# Designing a nanobody against a head-tail connector protein

Target, the head-tail connector protein from Xanthobacteraceae: MNTSDILPLADLKADLRIDFDDDDTLLGGKLEAARRHVEAWCGPLEDFADGVPADLIEAMKLLAGHLYENREATYAGQGEVTEVPFGFHDLIGPYRKWEF

Starting nanobody, numbered sequentially: QVQLVESGGALVQPGGSLRLSCAASGFIGDFEVMRWYRQAPGKEREWVAGIDLVLGFKSYEDSVEGRFTISRDDARNTVYLQMNSLKPEDTAVYYCTKGTYDYDTDEYEQYWGQGTQVTVSS

Predicted complex (target, then binder):
């Protein structure tokens, strides 16, 4: 399952109110990272038999936007300063997977 | 290749405290979430706590929230579980896990330690 099948970049850009293309590669990378973080807690998104839940798609949008706006704050291993996006816990909570 | 070694399990009295350690060696992928599980005799394995090593985001099972704290020491590649206000129902073998995504195979891999026994004895 491609990440674009879950959340097209155009839809992420619309959510963030981005109307230019200059950062498309950067945004795509942040979206991919956001998917993988959600999957780290909730399991592979392709495993949802009824499709990816809307709350997890929203979590991807929140986290991708956070990573995009805070690009320098993603430097892991340099005295890391981490901010969790507001509402991210509530969106993924019902879907957290305890076995993989 | 990835190895996880738990330590710190012991016999303690109710109300006591323990700190478990999970030392990680070997590395695959970019990854990110370490978890503690536990299994009591005759029961299913259950999740206890987790930490996203990139975001620092922590999450706890309801029955341990407020009593247990997950933390990390990146210099030692070690994750800790501080357990306070221990109860007899916390008696279990505690396992550390590391979950990773392998971009080459598009698969999640989860690695398990061998476990450390915690006994909260009346």

All structures and effects on binding described here are computed, not measured.

## The loops around target His37

Which way does binding move with the binder substitutions valine 33 to alanine, arginine 35 to asparagine and aspartate 52 to threonine?

Prediction: Downward. Originally, Val33 rests against target Ala40 and Trp41, Arg35 hydrogen-bonds to the target's Ala40 backbone, and Asp52 to target His37. The variant cannot be placed reliably, and no single substitution can be blamed.

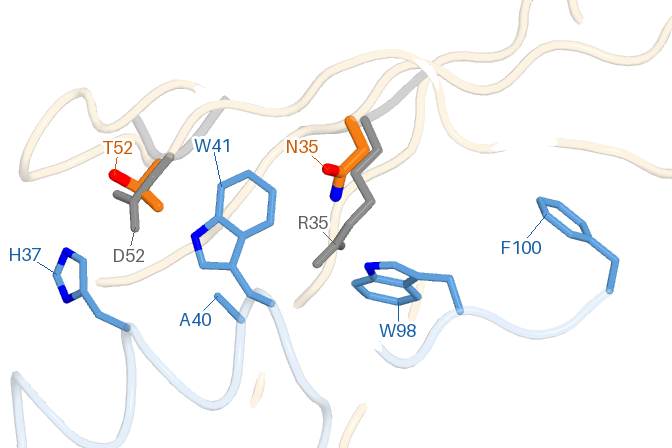
Aspartate 52 to threonine and arginine 35 to asparagine (old side chains gray, new orange), with target His37, Ala40 and Trp41 in blue. These views use one predicted model apiece and draw its polar contacts as dashes; the discussion ignores those that don't recur across predictions.

What are leucine 55 to valine, tyrosine 101 to asparagine and tyrosine 108 to phenylalanine likely to do to binding?

Prediction: Likely diminish it. These binder positions originally touch target His37 and Leu63, Arg36, and Glu39 and Ala40, respectively. Trimming all three may sacrifice packing, though no dependable structure shows this.

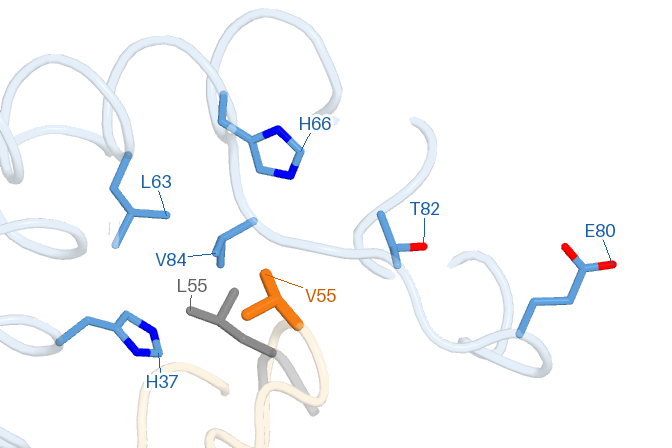
Leucine 55 to valine, with target His37, Leu63 and Val84.

Does leucine 53 to lysine weaken the interaction?

Prediction: No, it is essentially unaffected. Neither side chain at this CDR2 position makes lasting target contact. The parent sequence, meaning the best design so far, stays unchanged.

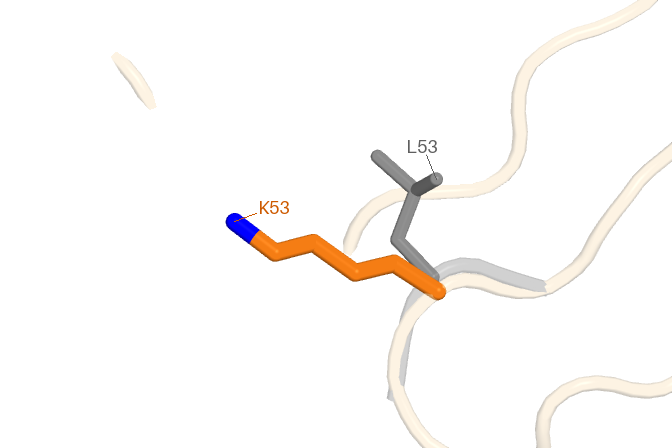
Leucine 53 to lysine, with no target residue nearby.

Is binding impaired by glutamate 32 to histidine?

Prediction: Yes, impaired. The binder's Glu32, in CDR1, has no stable target contact and the variant's placement is uncertain, so contacts do not explain this loss.

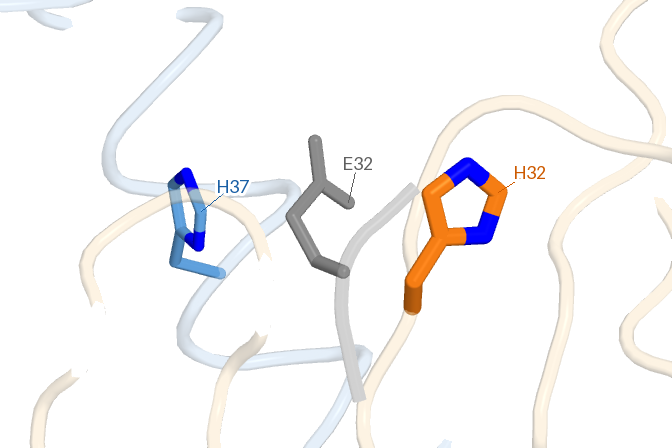
Glutamate 32 to histidine, with target His37.

If the parent sequence acquires arginine 35 to tryptophan, leucine 55 to tyrosine and glycine 56 to phenylalanine, where does binding move?

Prediction: Downward, most likely. No trustworthy complex emerges from this trial. Three new aromatic groups may crowd the interface, and replacing binder Arg35 may disturb its contacts with target Ala40 and Phe100.

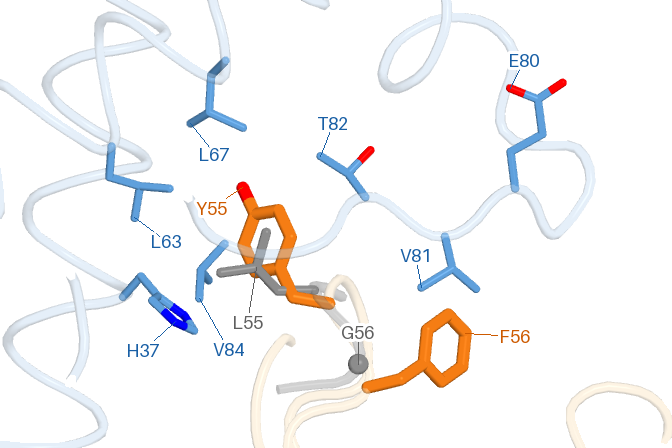
Leucine 55 to tyrosine and glycine 56 to phenylalanine, with target His37, Leu63 and Val81.

## The surface around target Ala40 and Trp41

Which direction does binding take with glycine 50 to glutamate, isoleucine 51 to leucine and leucine 53 to aspartate?

Prediction: Downward. Gly50 and Ile51, in CDR2, only graze target Trp41. A charged group may fit poorly beside that ring, but the variant's binding mode is unresolved.

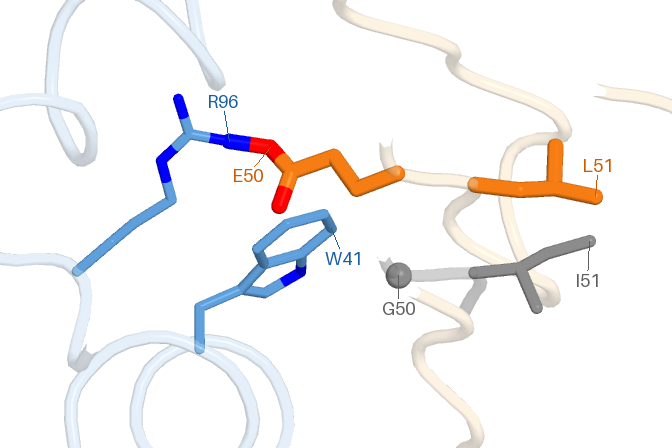
Glycine 50 to glutamate and isoleucine 51 to leucine, with target Trp41 and Arg96.

What is glycine 50 to tryptophan likely to do to binding?

Prediction: Likely diminish it. This substitution alone leaves the binder without a reliable placement, suggesting there is little room for bulk beside target Trp41.

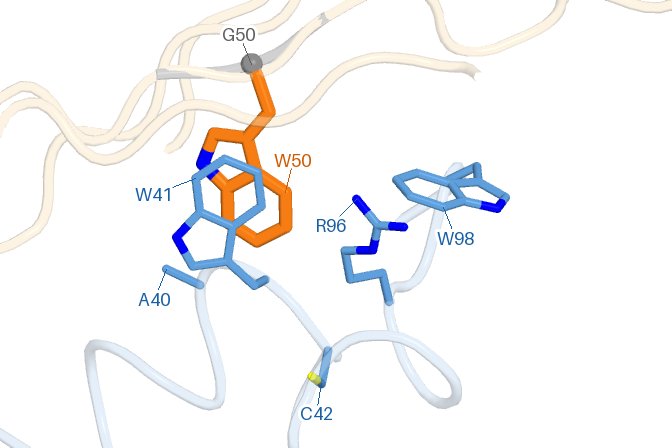
Glycine 50 to tryptophan, overlaid on the parent's pose, with target Ala40, Trp41 and Trp98.

Does tyrosine 108 to tryptophan weaken the interaction?

Prediction: No, it tightens. In CDR3, Tyr108 lies against target Glu39 and Ala40. Tryptophan keeps both contacts, reaches target Arg36, Trp98 and Phe100, and hydrogen-bonds to Glu39. Its broader ring, with an NH donor, seems to cover this patch better. Binder Gln110 also gains a hydrogen bond to the target's Phe100 backbone. Trp108 joins the parent sequence.

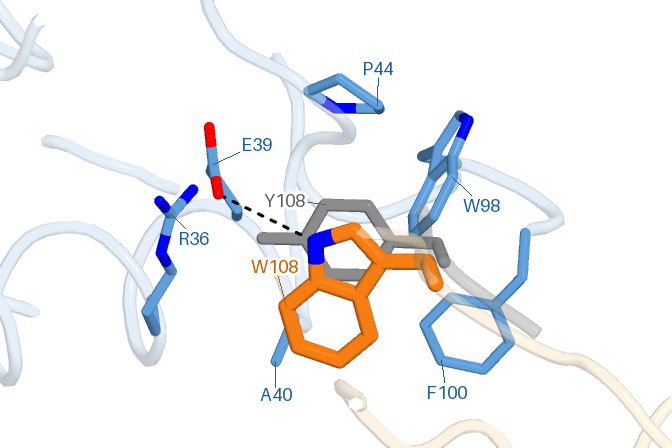
Tyrosine 108 to tryptophan, with target Arg36, Glu39, Ala40, Trp98 and Phe100.

Is binding impaired by glycine 50 to isoleucine, isoleucine 51 to tryptophan and aspartate 52 to tyrosine?

Prediction: Yes, impaired. Binder Tyr52 meets target Ala40 and Trp41 but lacks aspartate's hydrogen bond to His37. The binder shifts, perhaps to accommodate the added bulk, and its Phe31 loses contact with target Ala33, Arg36 and His37.

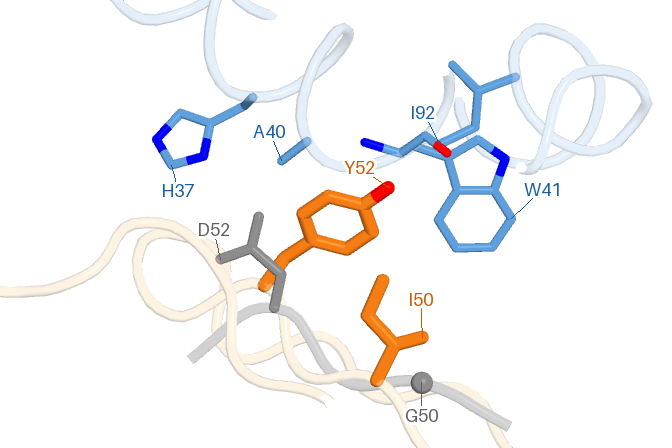
Aspartate 52 to tyrosine and glycine 50 to isoleucine, with target His37, Ala40 and Trp41.

If the parent sequence acquires phenylalanine 31 to isoleucine and glycine 99 to leucine, where does binding move?

Prediction: Upward, most likely. In CDR3, Gly99 hardly reaches target Phe100, whereas leucine nestles against it and Ala40, plausibly filling a hydrophobic gap. In CDR1, Ile31 retains target Arg36 and His37 but releases Ala33. Among other adjustments, binder Tyr103 gains target Glu32 and binder Val33 loses target Ala40. Both substitutions are kept, their separate contributions unknown.

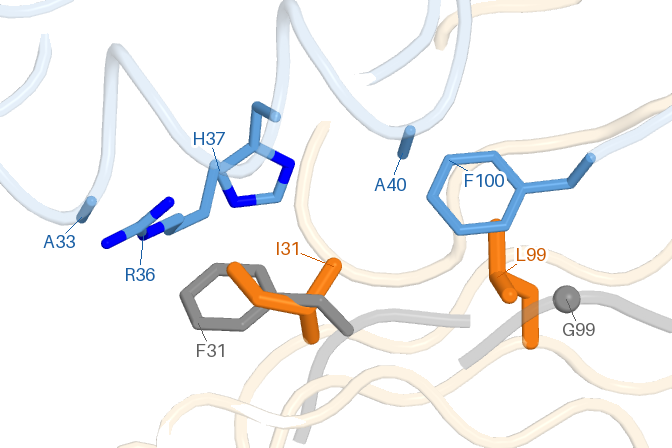
Phenylalanine 31 to isoleucine and glycine 99 to leucine, with target Arg36, His37, Ala40 and Phe100.

## From target Arg36 across to His89

Which way does binding move with glycine 56 to asparagine, glutamate 109 to aspartate and glutamine 110 to aspartate?

Prediction: Upward. Binder Asn56 merely brushes target Val81 and Thr82, and neither new aspartate steadily touches the target, so the benefit may be indirect. Binder Asp106 gains a salt bridge to target Arg36, Ser59 a hydrogen bond to target His89, and Tyr37 packing against target Trp98, while Arg35 loses its bond to target Ala40. All three substitutions carry forward.

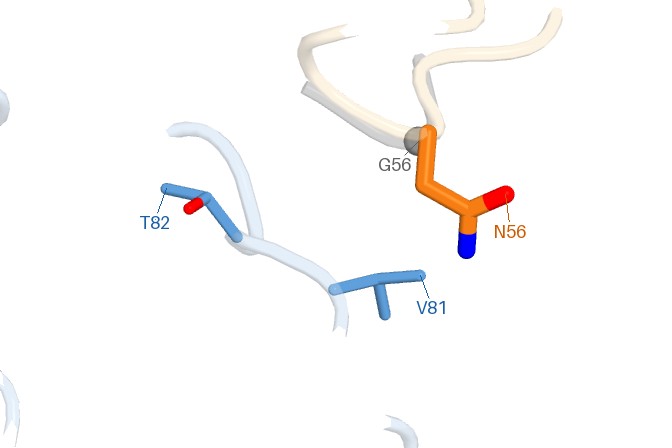
Glycine 56 to asparagine, with target Val81 and Thr82.

What are valine 54 to glycine and tyrosine 101 to phenylalanine likely to do to binding?

Prediction: Likely nothing. Binder position 54 lets go of target His37, and Phe101 still leans on target Arg36 without tyrosine's hydrogen bond. Both lost contacts appear dispensable. The pair is not adopted in this trial.

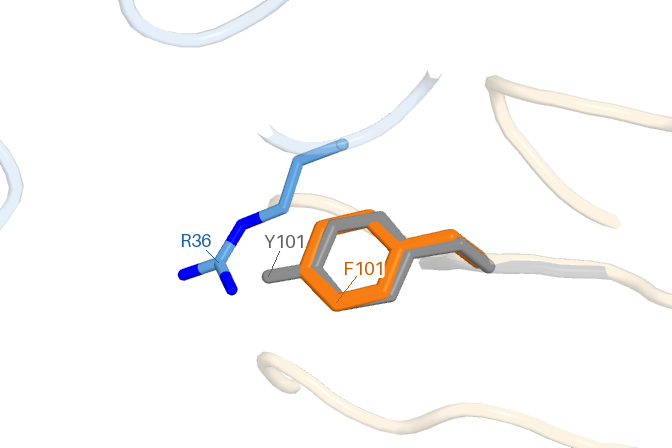
Tyrosine 101 to phenylalanine, with target Arg36.

Do aspartate 52 to histidine, phenylalanine 57 to tyrosine and serine 59 to tryptophan weaken the interaction?

Prediction: Yes, severely. In the parent's CDR2, Phe57 sits among target Trp41, Val84, Phe88, His89 and Ile92. Asp52 hydrogen-bonds to target His37, and Ser59 to target His89 and Arg96. The variant gives no credible complex. A hydroxyl may suit that largely hydrophobic pocket poorly, or the bulkier neighbors may break those bonds.

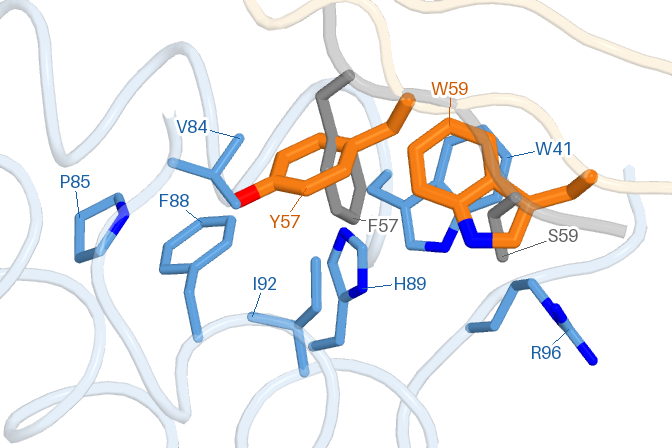
Phenylalanine 57 to tyrosine and serine 59 to tryptophan, with target Trp41, Phe88, His89 and Arg96.

Is binding impaired by aspartate 104 to glutamate?

Prediction: No, it is preserved. This CDR3 position keeps its charge and makes no consistent target contact either way. Aspartate stays.

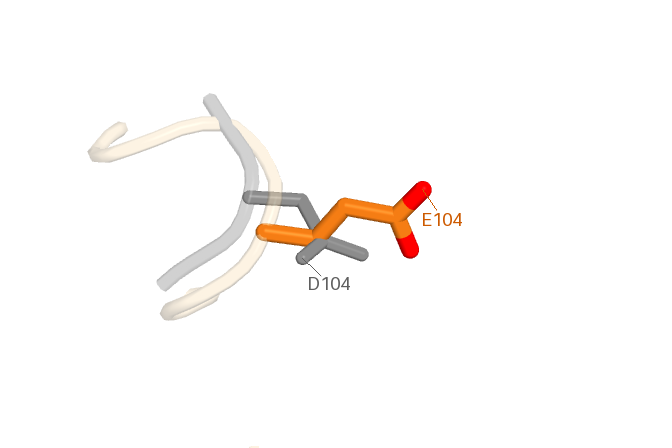
Aspartate 104 to glutamate, with no target residue nearby.

If the parent sequence acquires valine 54 to glycine, tyrosine 101 to phenylalanine and aspartate 102 to serine, where does binding move?

Prediction: Upward, most likely. The first two substitutions are neutral as a pair, which points to binder Ser102, at least in their company. Phe101 keeps its contact with target Arg36 and binder Tyr103 loses its own. Position 102 has no steady target partner before or after, so contacts leave the gain unexplained. All three are kept.

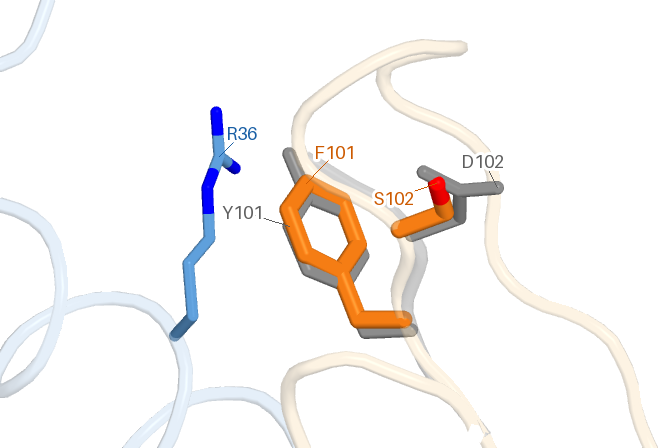
Tyrosine 101 to phenylalanine and aspartate 102 to serine, with target Arg36.

Which direction does binding take with phenylalanine 101 to methionine?

Prediction: Neither. Both side chains lie against target Arg36, and binder Tyr103 regains contact there, so a ring at 101 seems unnecessary. Phenylalanine stays.

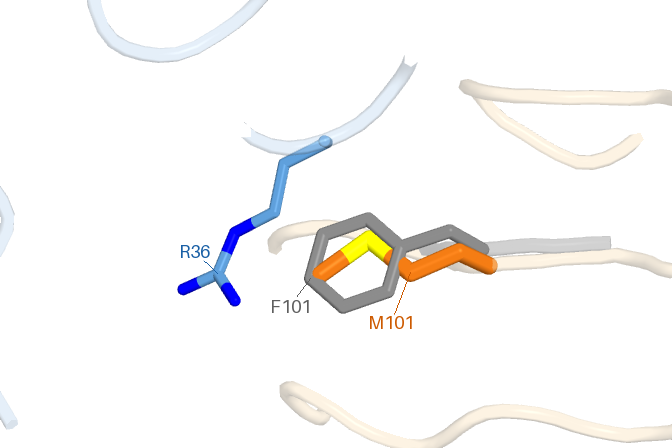
Phenylalanine 101 to methionine, with target Arg36.

What is valine 33 to proline likely to do to binding?

Prediction: Likely diminish it sharply. Binder Val33 presses against target Trp41. Proline restricts the backbone and removes its NH, which may distort CDR1, though the variant cannot be positioned with confidence. Valine stays.

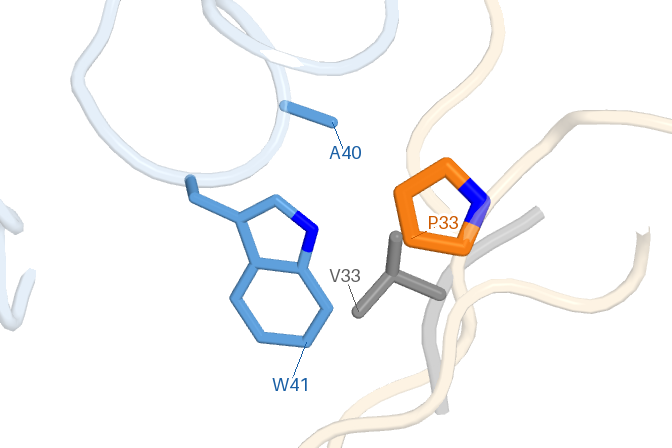
Valine 33 to proline, with target Ala40 and Trp41.

## The whole interface

The best design overall: QVQLVESGGALVQPGGSLRLSCAASGFIGDIEVMRWYRQAPGKEREWVAGIDLGLNFKSYEDSVEGRFTISRDDARNTVYLQMNSLKPEDTAVYYCTKLTFSYDTDEWDDYWGQGTQVTVSS

It is predicted to bind far better than the starting nanobody, with moderate confidence in the modelled interface.

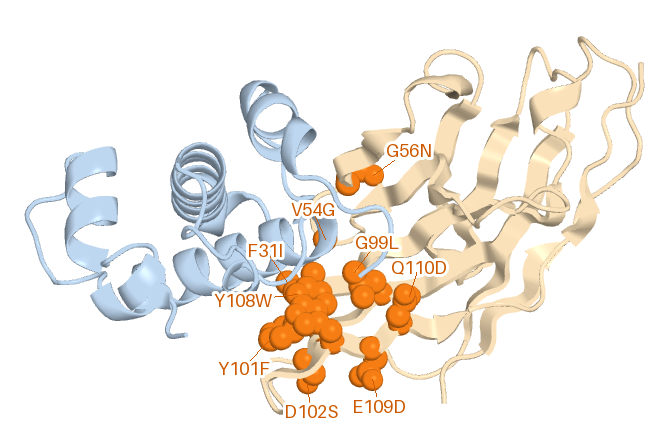
The final complex, with the target pale blue, the binder pale orange and side chains that differ from the start as orange spheres.

The predictions favor generous hydrophobic coverage of target Ala40 and Phe100, supplied by tryptophan at binder position 108 and leucine at 99, the latter tested only alongside Ile31. Around target Arg36, they favor nonpolar packing from Ile31 and from phenylalanine or methionine at 101, with a salt bridge from Asp106. Serine is preferred to aspartate at 102.

The favored models also retain binder Val33 against target Trp41, Leu55 and Phe57 on the hydrophobic surface around target Val84, and the framework aromatics Tyr37 and Trp47 against target Trp98. Short polar side chains, Asp52 and Ser59, supply hydrogen bonds to target His37, His89 and Arg96.

In the binder, the predictions argue against proline at 33, histidine at 32, bulk at 50, and enlarging 52, 57 and 59 together.